# Designing a minibinder against a Streptomyces DUF5753 protein

A tryptophan, the largest of the side chains, sits on a helix in the site we want to bind. It belongs to our target, a DUF5753 domain-containing protein from Streptomyces.

Target sequence: MKADELLDAGGLLKEVIPEVEEAMTKARTRHPEWYRGYALLEAEALELHHNCIHAMHGLLQPEDHAHAVFAKRRPFLSEETIEKRVADRLSRQQVFERWPSPAVSYVLEEVVLDRPIGGSRVHAEQLRRLLRVGSMRNVEIQVMPTRLEEHPNLDSAFNLLTPKGHAQVAYTEAQGYPG

Starting minibinder, 94 residues: SLKSFLKIVKVLIKELEKLIDDMDDMSDSEVKKKADIIVRKYHSLQPSVMKYLGDDDAEEMSPAVIPNPYNKKLLKKVLKYMKSMAKWLEGLLQ

Folding the sequences together gives this model.
Amino acid sequence: MKADELLDAGGLLKEVIPEVEEAMTKARTRHPEWYRGYALLEAEALELHHNCIHAMHGLLQPEDHAHAVFAKRRPFLSEETIEKRVADRLSRQQVFERWPSPAVSYVLEEVVLDRPIGGSRVHAEQLRRLLRVGSMRNVEIQVMPTRLEEHPNLDSAFNLLTPKGHAQVAYTEAQGYPG
Amino acid sequence: SLKSFLKIVKVLIKELEKLIDDMDDMSDSEVKKKADIIVRKYHSLQPSVMKYLGDDDAEEMSPAVIPNPYNKKLLKKVLKYMKSMAKWLEGLLQ
């Protein structure tokens, strides 16, 4: 439902009922125990493959970036919830130090690198972490240019970054993001 | 819908319980084949629930994760979290 179209009716209904119900629903529906089932599978993985279209993946986020992401969340999260979510996200990053090490790959859209989430200082920290993680033997990070319309020759440059399992990554992206 | 998610996770719970009960009498290949099906469905169910509820973590959880070889200890942990999800969904529907 398009919220902007509904709001033409006036502010009174908007101010009183939906805001309170939504906040209460979100407080009741976020249950960390079952959410950790995904983190369990991630921690036990032999291979991790991600295509980052709109946002930096959580395993790649330093603390201040993750905080900025959750601070912008709608509906708003309490500070206590933000701190818990950040801590959980940082804890998952131990997968990079696990023995035996998983094979990890990322395909990042260029726009993911260009957004200064949390401001320029936090963004610089994010880029430094990408360089650090990308230097690991078990990690491969590739950047996909987003302005192919303006630069046809960029397709040639992208092909030089031929990732292992390139067809599998593209197929997984299509299946991993239904509707 | 939340009812649809609950129905799916209850089916997965039953399937995983049966696999755990049967796996000592199965080859490693048979266990892997059945576990992969159940785990992949569970893996995709979690972000679907989160996306339905408007949680941004759903986008992060969509990528492919290929778990280590399955053992009974791991599958019992997965079962525990599946049951936790079912209870949570039941609470939302009441």

That tryptophan, target Trp34, meets binder helices 2 and 4, as do its neighbours Tyr38, Leu40 and Leu41. The binder's acidic helix 3 faces a group of target arginines, and the following loop runs along a target strand, Leu46 to His50.

Every structure and outcome here is computed, with no measurement behind it. Each step makes replacements in the incumbent, the best design so far.

## 1. Q46M/I66L/W88Y

Binder Gln46 and Trp88 rest against target Trp34, Gln46 also hydrogen-bonds to the target's Tyr38 backbone, and binder Ile66 pairs with the strand. Would you expect these replacements to improve, impair or maintain binding?

They are predicted to impair it, and no reliable pose emerges. Methionine cannot make glutamine's hydrogen bond, which may contribute.

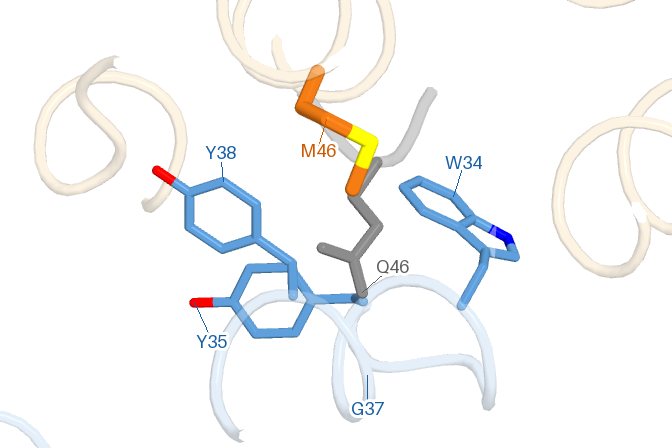
Q46M is shown beside target Trp34 and Tyr38, with the old side chain gray, the new one orange and target residues blue. Throughout, dashed lines are the polar contacts of just the one model drawn; some don't hold up in repeat predictions, and the text doesn't count them.

## 2. E60K/A64V/K77R

Glu60, in binder helix 3, forms salt bridges with target Arg89 and Arg92. Binder Ala64 pairs with target His49, and binder Lys77 touches target Leu40. Can you tell me whether the variant gains or loses affinity?

It loses a great deal of predicted affinity and cannot be placed with confidence. Lysine facing arginines suggests charge repulsion, though that replacement is not tested alone.

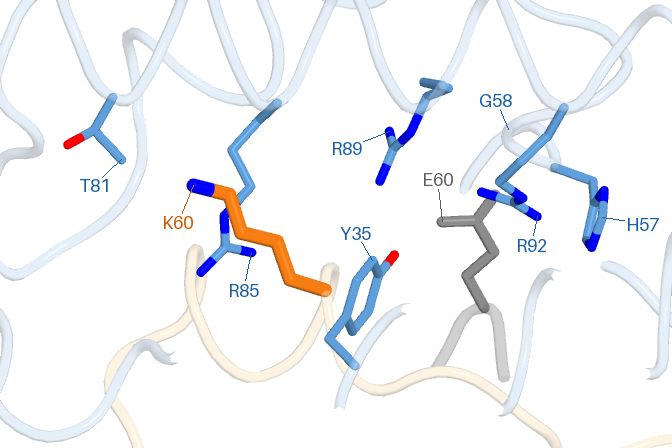
E60K is laid onto the earlier pose, near target Arg85, Arg89 and Arg92.

## 3. H43L/N68S

His43, in binder helix 2, leans on target Tyr38, while Asn68 in the binder loop hydrogen-bonds to the target backbone at Glu44 and Leu46. With only these differences, would binding remain the same?

No, it is predicted to increase, and this becomes the incumbent. Leu43 reaches target Leu41 as well as Tyr38, and Ser68 keeps the bonds to Glu44. Leucine plausibly suits this hydrophobic patch better, but either replacement could be responsible.

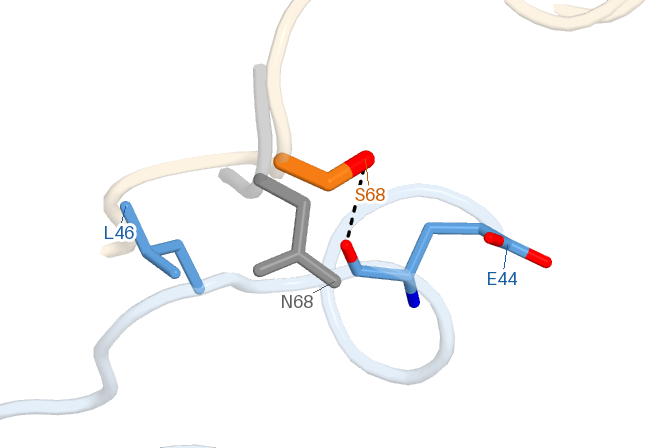
N68S appears by target Glu44 and Leu46, with the old binder laid onto the new pose.

## 4. S62D/L74K

Binder loop residue Ser62 has no lasting contact, while Leu74 in helix 4 lies against target Leu40 and Glu44. Would you regret ordering this variant?

Probably, since predicted binding gets much worse, with no dependable pose. Lysine may be poorly tolerated against Leu40, and the aspartate's charge could add its own cost.

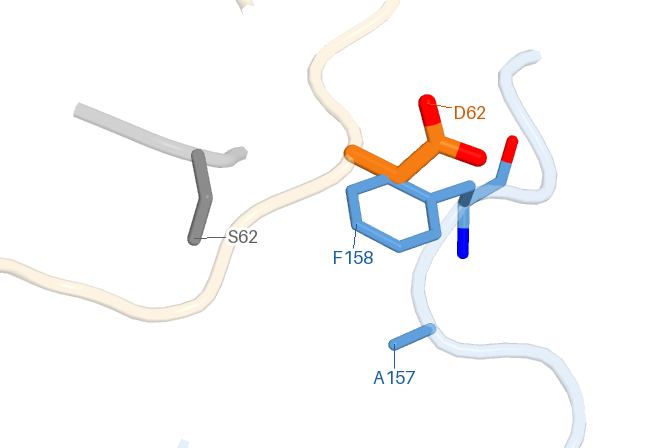
S62D is laid onto the earlier pose, near target Ala157 and Phe158.

## 5. A64S/W88Y

In the binder loop, Ala64 pairs backbone to backbone with target His49, and in helix 4, Trp88 covers target Pro32 and Trp34. Is the effect on affinity positive, negative or null?

The computed effect is positive, so both replacements carry forward. Ser64 and Tyr88 keep the same partners, while binder Asp55 loses its salt bridge to target Arg85. These contacts do not explain the gain.

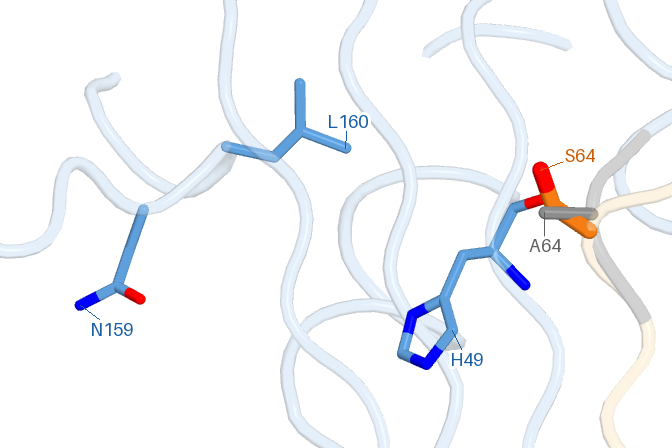
A64S is shown with target His49, Asn159 and Leu160.

## 6. E59Q/S64T

Glu59, in binder helix 3, only grazes target His54, and binder Ser64 holds target His49. How should this variant rank against the incumbent?

Far below it, by prediction. Gln59 remains peripheral and Thr64 keeps the backbone bond, so the cause is unclear. The lost charge and threonine's extra branch are both candidates.

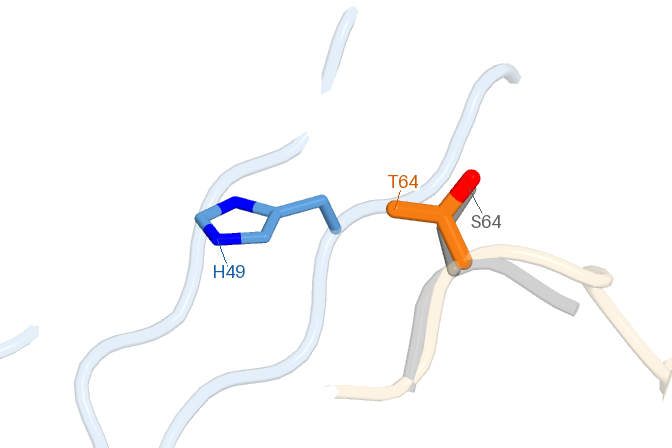
S64T is shown beside target His49.

## 7. P47R/M61I/I66K

Pro47, in binder helix 2, has no regular partner. In the binder loop, Met61 touches target Tyr38, and Ile66 pairs with target Leu46 and Glu47. What is your estimate: improved, impaired or maintained?

Predicted binding improves greatly, giving a new incumbent. The replaced positions keep their contacts, Arg47 still having no steady one. Nearby, binder Glu60 and Ser62 gain target Tyr38 and binder Pro67 gains target Glu44, while Ser64 gives up its backbone pairing. The loop may settle better, lysine may complement Glu47, and removing proline may steady the helix, but we cannot divide the credit.

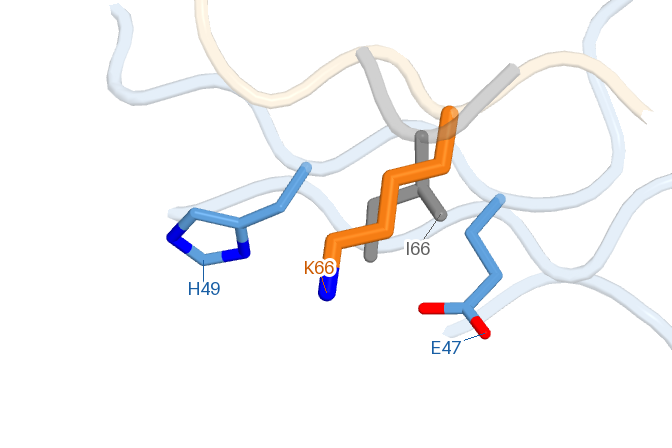
I66K is shown with target Glu47 and His49.

## 8. E60V/I61S

Besides bridging the arginines, binder Glu60 hydrogen-bonds to target Tyr38, His57 and Gly58. Binder Ile61 sits against Tyr38. Who can tell me whether affinity rises or falls?

It falls sharply in the model, and the pose shifts. Val60 merely brushes target Ala55, and Ser61 turns to target Asn51. Losing the salt bridges probably removes an anchor.

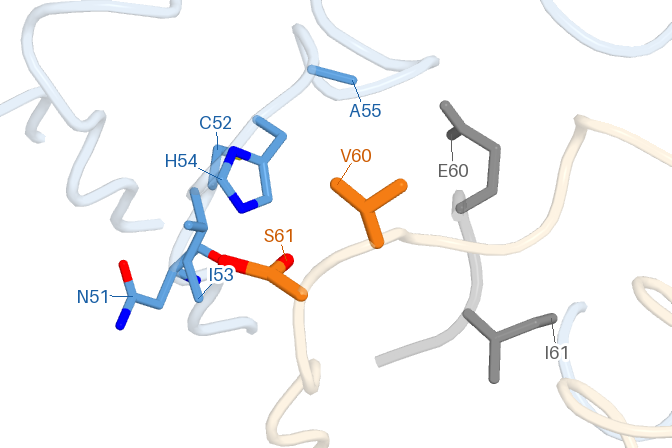
E60V/I61S appears near target Asn51 and Ala55, with the old binder laid onto the new pose.

## 9. V49I/S64T/L74V

Binder Val49, in helix 2, touches target Trp34. Binder Ser64 bonds to the target's His49 backbone, and binder Leu74 meets target Leu40. If nothing else changes, does binding stay the same?

No, it is expected to decrease. Ile49 and Thr64 keep their contacts, but Val74 scarcely reaches Leu40, and binder Leu92 leaves target Ala23. Valine may be too short, although Thr64, again in a losing variant, is also suspect.

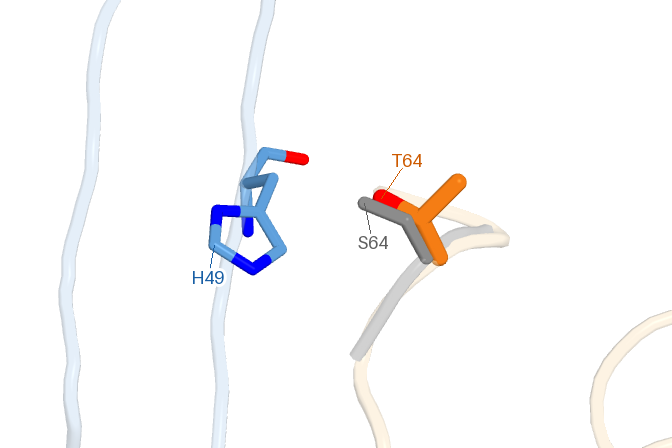
S64T is drawn next to target His49.

## 10. L2N/D57E

Leu2, in binder helix 1, makes no persistent contact, while Asp57 in helix 3 forms salt bridges with target Arg73 and Arg89. Is this an order you would regret?

Not really, as predicted binding is about unchanged, and the incumbent stays. Glu57 keeps Arg89 and picks up target Phe70, but both it and binder Asp56 lose Arg73. The new packing may offset those losses.

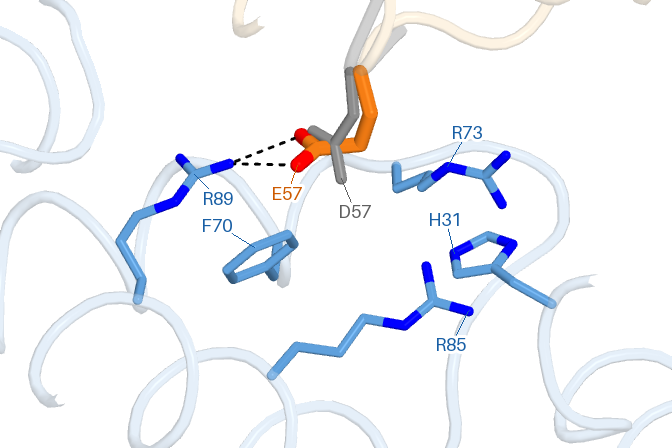
D57E is shown among target Phe70, Arg73, Arg85 and Arg89.

## 11. G54R/E60L/I61T

Binder loop residue Gly54 skims target Arg28. Binder Glu60 holds target Arg89 and Arg92, and binder Ile61 contacts target Tyr38. Do you expect a positive, negative or null effect?

The prediction is strongly negative. Arg54 hardly touches target Arg73, and Thr61 stays on Tyr38. Leu60 lies against Arg89 and Arg92 without balancing their charge, which suggests that packing is no substitute for an acid here.

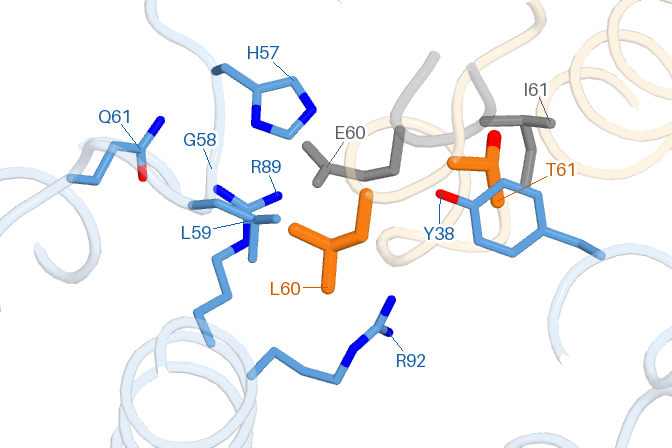
E60L/I61T is shown with target Tyr38, Gly58, Arg89 and Arg92.

## 12. D57Q/Y81R

Binder Asp57 pairs with target Arg73 and Arg89, while Tyr81 in binder helix 4 spreads across target Glu33, Arg36, Gly37 and Leu40. Where would you place this variant?

Its modelled binding falls far below the incumbent's. Gln57 makes only glancing contacts, and Arg81 gains a salt bridge to Glu33 but leaves Arg36 and Leu40. That new pair apparently cannot repay the loss of both acid and ring.

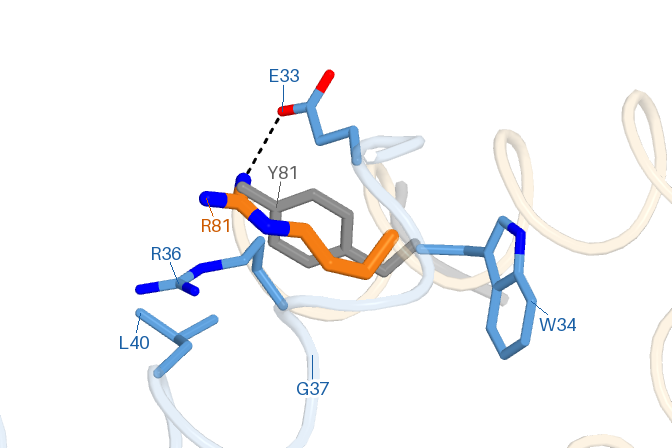
Y81R is shown with target Glu33, Trp34, Arg36, Gly37 and Leu40.

## 13. E60G/P67I/L74F

Binder Glu60 engages the arginines, Pro67 in the binder loop touches target Leu41 and Glu44, and binder Leu74 rests on target Leu40. Is binding likely to improve, suffer or hold?

It is predicted to suffer badly. Ile67 touches target Leu41 and Ala45, and Phe74 broadens its packing, but Gly60 retains only a backbone bond to target His57. The missing carboxylate is again a likely cause.

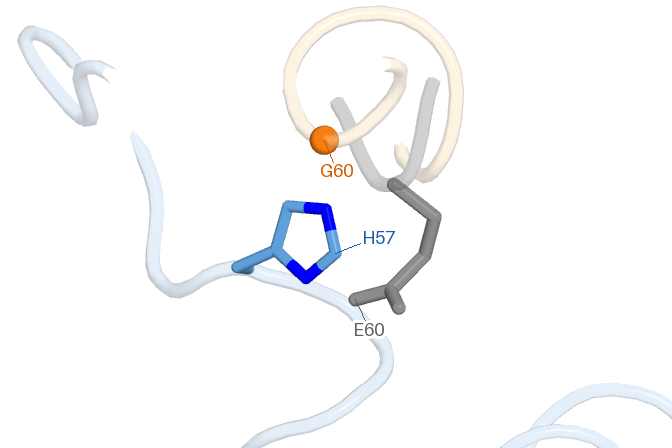
E60G appears beside target His57, with the old binder laid onto the new pose.

## 14. I61F/S62T/V65D

Binder loop residues Ile61, Ser62 and Val65 all touch target Tyr38, and Val65 also nestles among target Leu41, Ala45 and Leu48. Would you call this a gain or a loss of affinity?

It is a large predicted loss, without a trustworthy pose. Burying aspartate among hydrophobic groups is probably costly, and the other, bulkier replacements may crowd the loop.

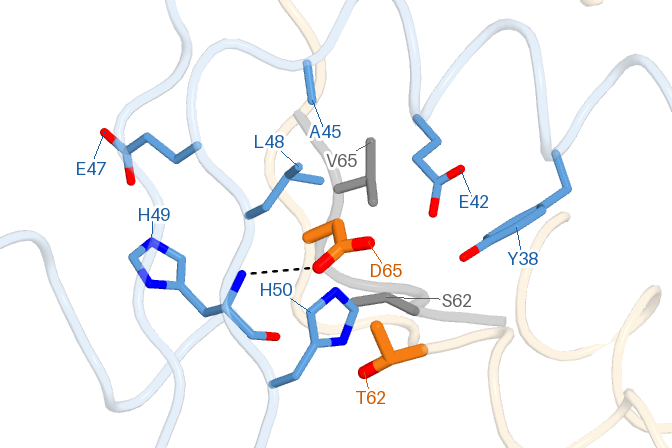
S62T/V65D is shown with target Tyr38, Ala45, Leu48 and His50.

## 15. M85R/Y88F

In binder helix 4, Met85 and Tyr88 both contact target Trp34, and Tyr88 also meets target Pro32. Would these replacements alone leave binding as it is?

No, computed binding drops steeply. Both new residues still reach Trp34, but binder Val39 and Tyr42 lose target Leu41. A charge beside the tryptophan may disturb how the helices sit, though the lost hydroxyl could also matter.

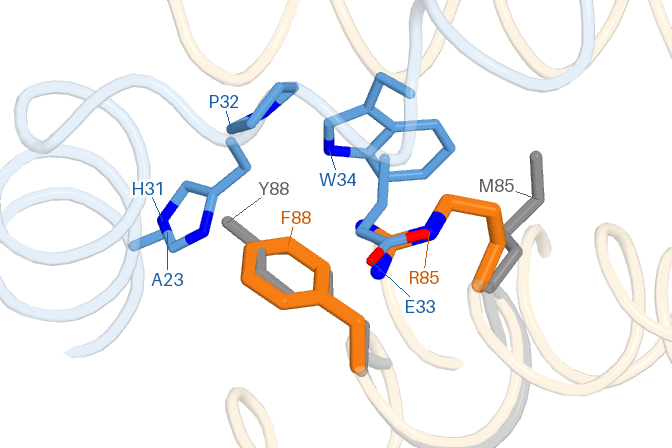
M85R/Y88F is shown with target His31, Pro32, Glu33 and Trp34.

## 16. Q46E/E59V/S68K

Binder Gln46 hydrogen-bonds to the target backbone at Tyr35 and Tyr38, binder Glu59 to target His50 and His54, and binder Ser68 to target Glu44. Would we be sorry to have ordered this one?

Probably, because predicted binding is far worse. Glu46 loses the Tyr35 bond and Val59 loses its histidine bonds, although Lys68 adds a salt bridge to Glu44. The lost hydrogen bonds may outweigh that addition.

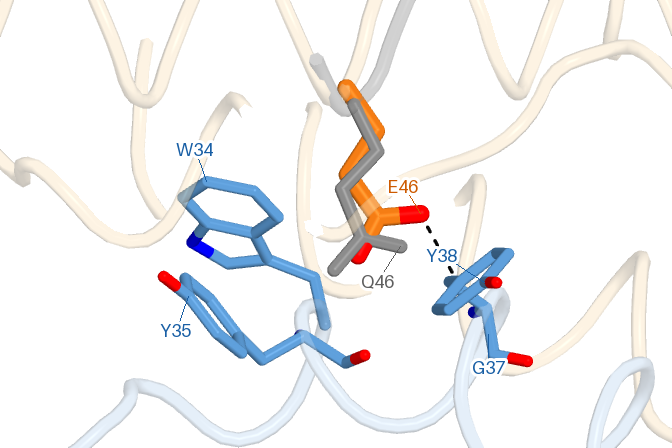
Q46E is shown with target Trp34, Tyr35, Gly37 and Tyr38.

## What this target wants

The best design carries H43L/P47R/M61I/A64S/I66K/N68S/W88Y, from steps 3, 5 and 7, and is predicted to bind far better than the start.

Final sequence: SLKSFLKIVKVLIKELEKLIDDMDDMSDSEVKKKADIIVRKYLSLQRSVMKYLGDDDAEEISPSVKPSPYNKKLLKKVLKYMKSMAKYLEGLLQ

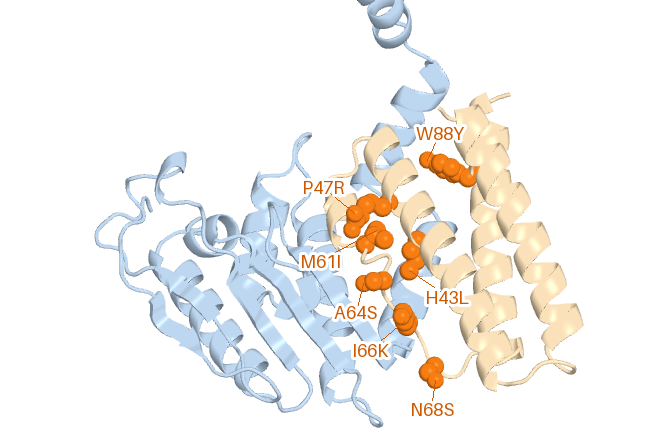
The final complex shows the target in pale blue and the binder in pale orange, with side chains that differ from the start as orange spheres.

Because the replacements come in groups, lessons about single positions are inferences. The predictions favor hydrophobic and aromatic cover for the target helix: binder Val49, Met50, Met85 and Tyr88 around target Trp34, binder Leu43, Ile61 and Val65 around target Tyr38, and binder Leu74 and Tyr81 on target Leu40. Binder Gln46 adds a neutral amide that bonds to that helix's backbone.

Facing the target arginines, they favor acids, above all binder Glu60, since every variant lacking it fares far worse. Binder position 57 appears to accept either aspartate or glutamate. Along the target strand and the residues just before it, they favor backbone pairing through binder Lys66 and Ser68, with a small serine at 64.

The predictions argue against removing those acids, placing threonine at binder position 64, or putting charges at the packing positions 65, 74, 81 and 85, even where a new salt bridge results.